Side-chain substitutions in a minibinder against a helix-turn-helix transcriptional regulator

The target was a helix-turn-helix transcriptional regulator from Corynebacterium.

Target sequence: MHPIIIDEDTGRRLFNTQECAAHIGVSPRTWANYHANNRTPTPVATWGKSAPLWDAEEVKHWHNNRPGSPIKK

Starting binder sequence: GSKKAFIFRFIPDDDGVLVEDAIEKLKRIIEKYQKEHGIYIKVEMKSDNVIDVIFDPPDDDDKVEEIYEEIVKVVEER

Here is the predicted structure of the unmutated complex.
Amino acid sequence: MHPIIIDEDTGRRLFNTQECAAHIGVSPRTWANYHANNRTPTPVATWGKSAPLWDAEEVKHWHNNRPGSPIKK
Amino acid sequence: GSKKAFIFRFIPDDDGVLVEDAIEKLKRIIEKYQKEHGIYIKVEMKSDNVIDVIFDPPDDDDKVEEIYEEIVKVVEER
């Protein structure tokens, strides 16, 4: 049983780095590299000192539309 | 304030293991942070198998990630 993160104000599900990486099938380090190179959606929140949080639906749409995605073909 | 609040929603997977022991461990974590740091953490039963843990951390954002990780460790531990 693993908790999901929800933005209390909007009711929208958020992904942390681990959840983003798991959704697209890469390591958390790979996701962090994508983020550092401006190749992810813009985070919508942060928690802790600097931990970014992404909107889950934006990550899903980004993944579905990224170049070379096998799902599109 | 424009401080952002978070909900951690616990939903059992196919194993259906929502155990009272995990709830007791959550209560101990909550009491610890309330006593030591004055942080209010609310637990709501949303349905038979769904628990929400609600943070309202206006001035101490660096504790939110720490508390999340401790809660996840405790709940995943048998």

All structures and binding changes described here were computational predictions, not experimental observations.

Step 1. The binder received R to K at position 9 and E to S at position 65. It was predicted to bind far more loosely than its parent, the starting design. On the binder's first strand, R9 had made a backbone hydrogen bond with target I4 and rested against I4 and I6; on its second helix, E65 had touched target W47. The variant could not be placed reliably on the target, so its contacts were unknown, and the parent was retained.

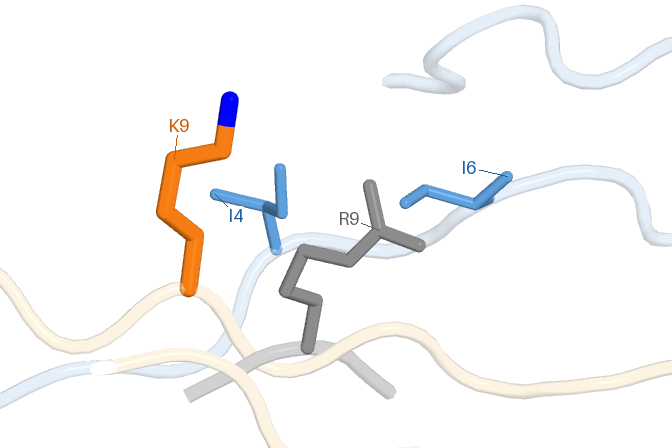
R to K at position 9, overlaid on the parent's pose, with the old side chain gray, the new one orange and target I4 and I6 blue. These views use one predicted model apiece and draw its polar contacts as dashes; the text counts only contacts that most of the models share.

Step 2. The variant with only R to K at position 9 was predicted to bind worse and was dropped. Again no dependable bound structure emerged. Lysine preserved the positive charge, which suggested that arginine's reach or flat guanidinium group mattered beside target I4 and I6. The larger loss in step 1 implied a further cost from serine at position 65.

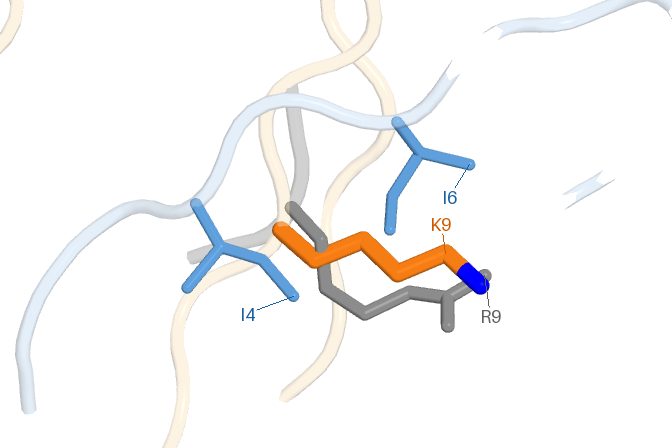
R to K at position 9, with target I4 and I6.

Step 3. Within the binder's first strand, F to I at position 8 greatly increased predicted affinity, and this variant became the parent. Both side chains touched target W47, but their surroundings differed. Binder F6 gained target I5 and A45, and binder I11 formed a backbone hydrogen bond with target H2, although binder D61 and Y68 lost contacts. The smaller, beta-branched isoleucine may have let the binder and target strands pair over a longer stretch.

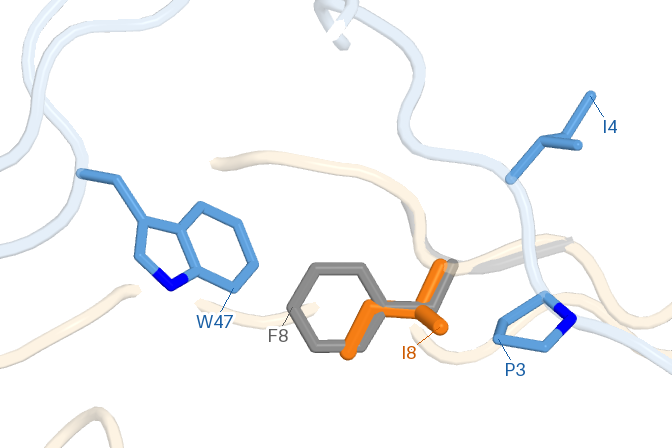
F to I at position 8, with target P3, I4 and W47.

Step 4. The main consequence of F to V at position 6 with I to M at position 8 was a much weaker predicted interaction, and neither was kept. Binder F6 had spanned target I5, L14, A45, W47 and L53, whereas valine reached only I5 and W47. Binder M8 retained target W47 and added P3. Poorer coverage of the hydrophobic patch was a plausible cause, though the two substitutions were not separated.

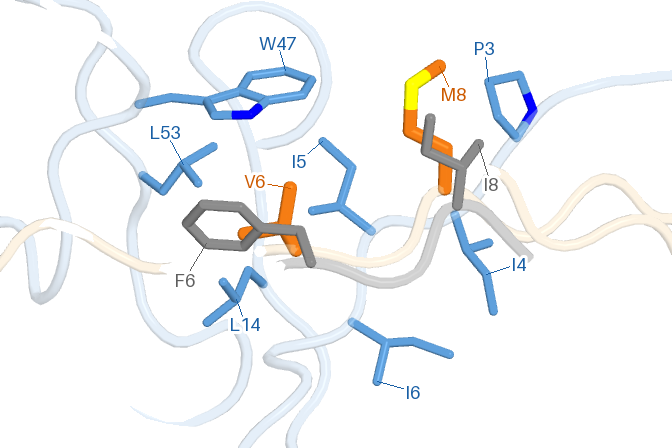
F to V at position 6 and I to M at position 8, with target residues including P3, I5, L14, W47 and L53.

Step 5. With D to A at position 59, modelled binding was looser, and the parent stood. The loop aspartate had lain against target K49, while alanine only grazed G48 and K49. Binder K4 also lost its salt bridge to target D9. Removing a negative charge near a target lysine may have sacrificed a useful attraction.

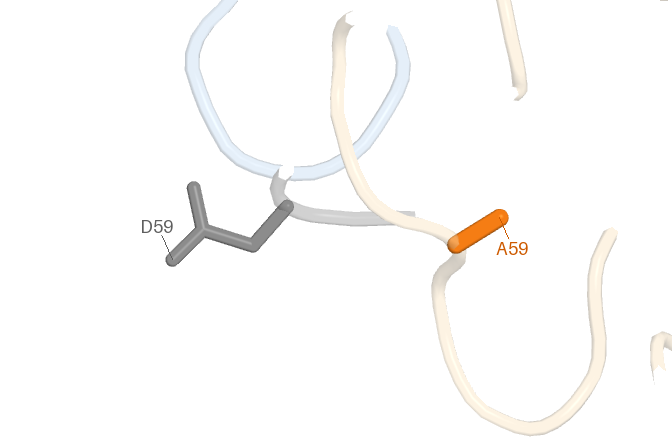
D to A at position 59, with the parent overlaid on the variant's pose.

Step 6. The variant combining D to G at position 15 and I to V at position 23 was expected to bind worse and was discarded. In a binder loop, D15 had hydrogen-bonded to the backbone of target M1; glycine made no lasting contact. Neither residue at position 23, in the first helix, steadily touched the target. Binder V17 and I51 lost target M1 as L18 gained it. The missing bond, a more flexible loop or altered helix packing could each have contributed.

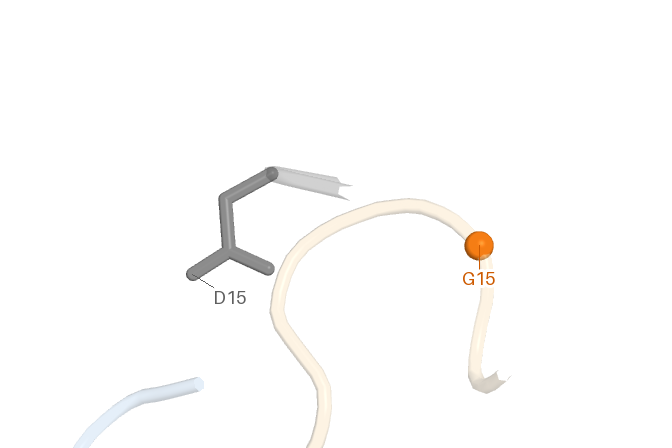
D to G at position 15, with the parent overlaid on the variant's pose.

Step 7. Changing F to I at position 10 and R to Q at position 78 increased the binder's predicted affinity, and both were carried forward. On the first strand, I10 retained the contacts with target M1 and P3, while position 78 had no stable contact before or after. Binder L18, A22 and I23 now gathered around target M1, although binder F6 lost target I5 and binder I8 lost target W47. The smaller residue at position 10 perhaps made room for the methionine, but neither substitution was tested alone.

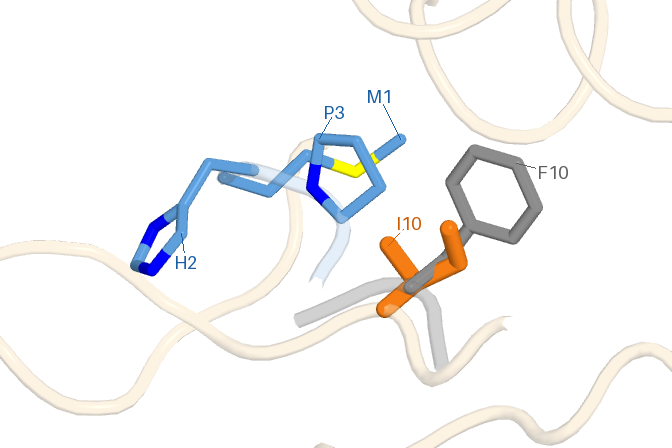
F to I at position 10, with target M1, H2 and P3.

Step 8. The notable effect of A to H at position 5 with R to D at position 9 was a greatly weakened predicted interaction, so the parent remained. Histidine still touched target E8 but lacked alanine's backbone hydrogen bond to it. Aspartate kept the backbone bond to target I4 and the contact with I6, but no longer packed against I4. A short, charged side chain seemed a poor cover for these isoleucines, although either substitution could have driven the loss.

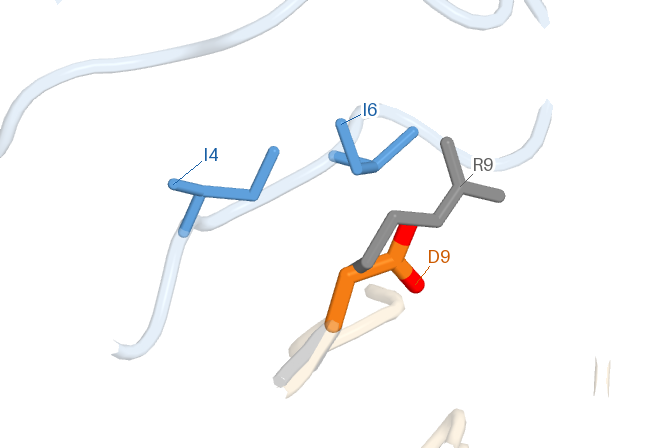
R to D at position 9, with target I4 and I6.

Step 9. After I to L at position 8 and E to G at position 65, binding was computed to be far looser than the parent's, and both were rejected. Binder I8 had only brushed target P3 and I4, whereas leucine settled against P3 and I5. Glycine gave up the glutamate's contacts with target W47 and G48. That loss, together with glycine's low helix propensity, may have dominated, but leucine's own effect remained unknown.

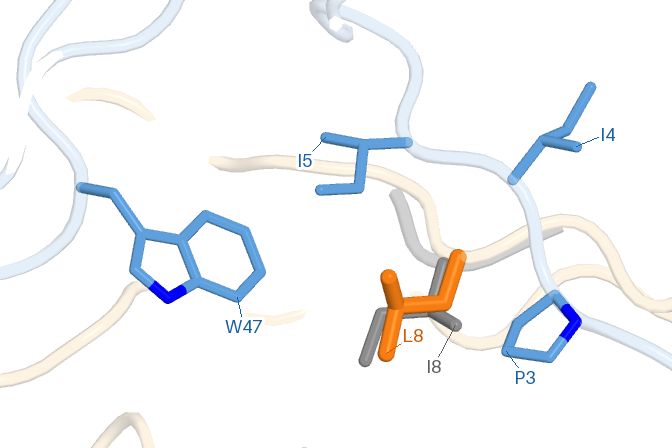
I to L at position 8, with target P3, I4, I5 and W47.

Step 10. The variant with I to V at position 29 was predicted to bind worse and was set aside. Neither residue at this site in the first helix made a persistent target contact, yet binder D62 and E65 both lost target G48. Removing one carbon might have disturbed the binder's own packing; the local contacts offered no explanation.

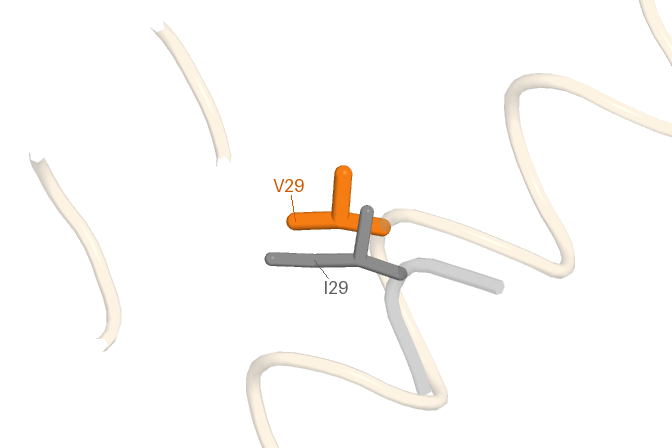
I to V at position 29 of the binder.

Step 11. Within the binder's second helix, V to I at position 75 left predicted affinity about the same, and the parent was retained. Both residues lay against target M1. The site appeared to accommodate a slightly larger aliphatic group without benefiting from it.

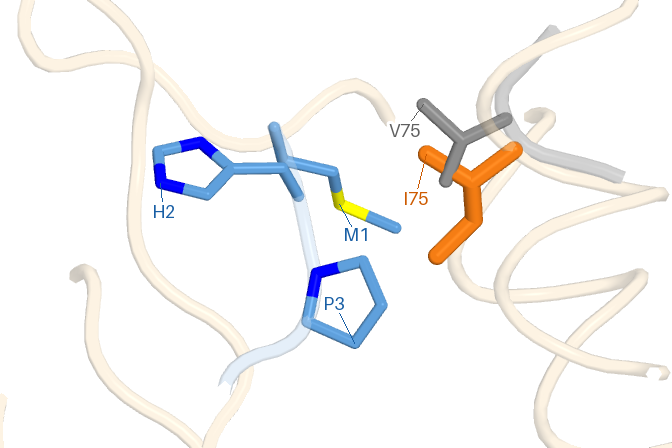
V to I at position 75, with target M1, H2 and P3.

Step 12. The point about P to A at position 12 was that it left the modelled interaction essentially alone, so it was not adopted. The loop proline had only skimmed target M1 and H2, and alanine skimmed M1. Binder I23 lost its contact with target M1 at no evident cost. Proline's rigid ring seemed unnecessary here.

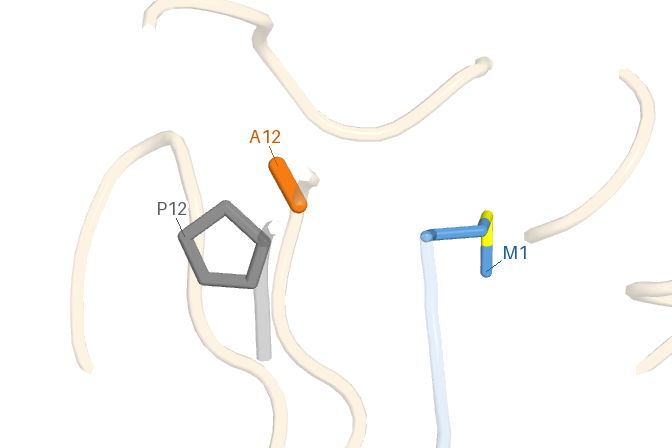
P to A at position 12, with target M1.

Step 13. With A to W at position 5 and I to V at position 23, expected binding was looser, and the parent stood. Tryptophan preserved both the backbone bond and the packing with target E8, while valine lost isoleucine's contact with target M1. Binder F55 and P57 gained target W47 as binder E65 lost it. The cause could not be assigned, since valine at position 23 had a companion substitution both here and in step 6.

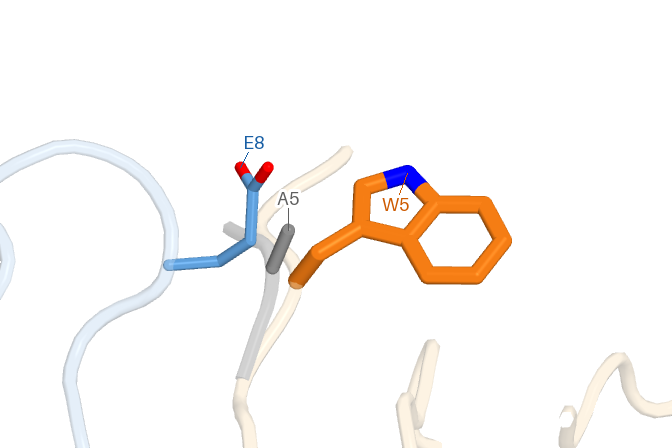
A to W at position 5, with target E8.

Step 14. The variant carrying E to I at position 65 and V to I at position 75 was predicted to bind worse and was dropped. Binder I65 retained target W47 and G48, and binder I75 extended from target M1 to H2 and P3. However, binder Y68 lost its hydrogen bond to the backbone of target P3 and its contact with I4. Because isoleucine at position 75 had been neutral alone, suspicion fell on position 65 or on the combination.

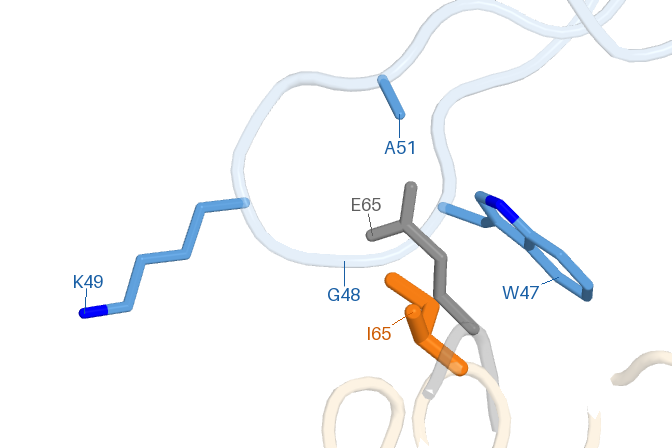
E to I at position 65, with target W47, G48, K49 and A51.

Step 15. Within the loop preceding the binder's first strand, A to G at position 5 decreased predicted affinity and was not kept. Glycine maintained the backbone hydrogen bond with target E8 but lost alanine's packing against it. The methyl group probably supplied a small contact and restrained the backbone at the entrance to the strand.

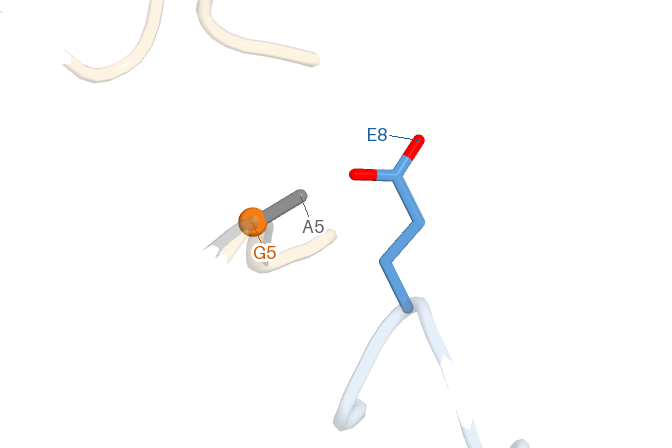
A to G at position 5, with target E8.

Step 16. The upshot of R to L at position 9 with V to D at position 72 was a far weaker computed interaction, and the parent remained. Binder R9 had covered target I4 and I6, and binder V72 had touched target P3. No trustworthy complex was obtained for the variant. A carboxylate beside the nonpolar proline ring would plausibly be costly, but its effect could not be separated from the loss of arginine.

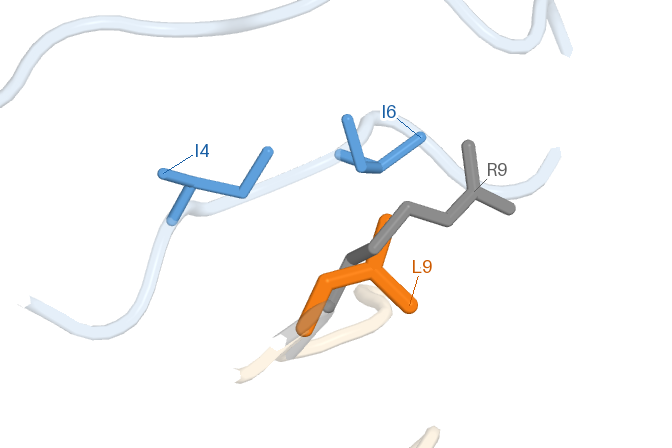
R to L at position 9, with target I4 and I6.

Step 17. With F to Y at position 6, predicted binding was looser than the parent's, and phenylalanine was retained. Tyrosine still met target L14, W47 and L53 but lost A45, and the salt bridge from binder K4 to target D9 disappeared. The added hydroxyl may have been too polar or too bulky for this hydrophobic patch.

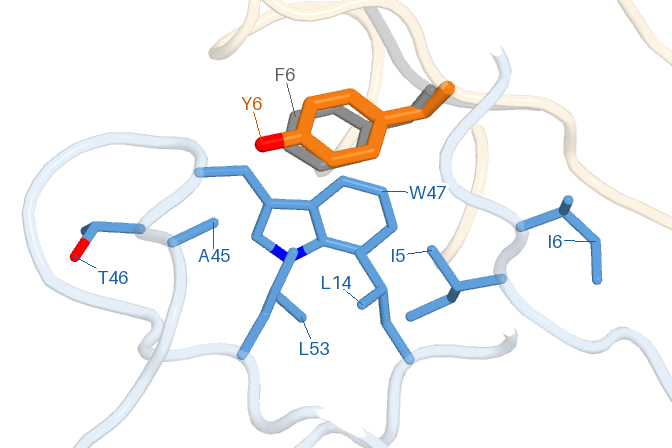
F to Y at position 6, with target residues including L14, A45, W47 and L53.

The best design was the one from step 7, predicted to bind far better than the start. It carried F to I at position 8, F to I at position 10 and R to Q at position 78.

Final binder sequence: GSKKAFIIRIIPDDDGVLVEDAIEKLKRIIEKYQKEHGIYIKVEMKSDNVIDVIFDPPDDDDKVEEIYEEIVKVVEEQ

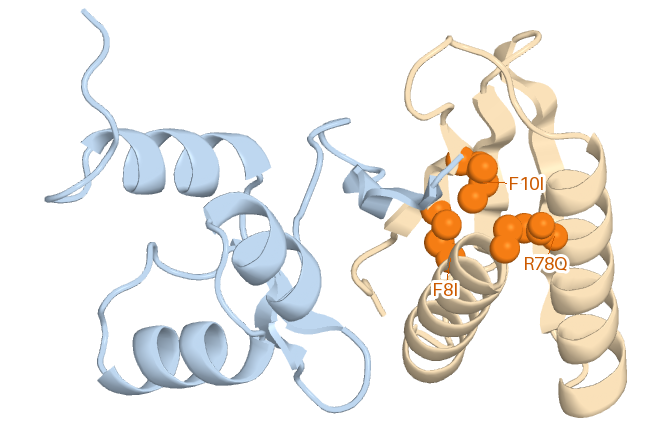
The final complex, with the target pale blue, the binder pale orange and the side chains that differ from the start as orange spheres.

The predictions favored a binder that paired a strand with the target's N-terminal segment, through backbone hydrogen bonds from binder A5, I7, R9 and I11 to target E8, I6, I4 and H2, respectively. Along that stretch they preferred alanine to glycine at position 5, phenylalanine at position 6 against target L14, A45, W47 and L53, and arginine at position 9 across target I4 and I6. Isoleucine was strongly preferred to phenylalanine at position 8. It was also favored at position 10, though only tested together with glutamine at position 78.

Around the strand, the favored design enclosed target M1 with the aliphatic binder residues I10, L18, A22, I23 and V75, the last replaceable by isoleucine. Binder I71 and V72 covered target P3, while binder D61, V64, E65 and Y68 flanked target W47. Acidic residues were retained at binder positions 59 and 65, and binder K4 paired with target D7 and D9. The clearest substitutions to avoid were glycine at position 5, tyrosine at 6, lysine at 9, valine at 29 and alanine at 59, each of which lowered predicted affinity alone. Paired substitutions argued more tentatively against shrinking position 6, replacing glutamate at 65, or placing aspartate at 9 or 72 against nonpolar target surface.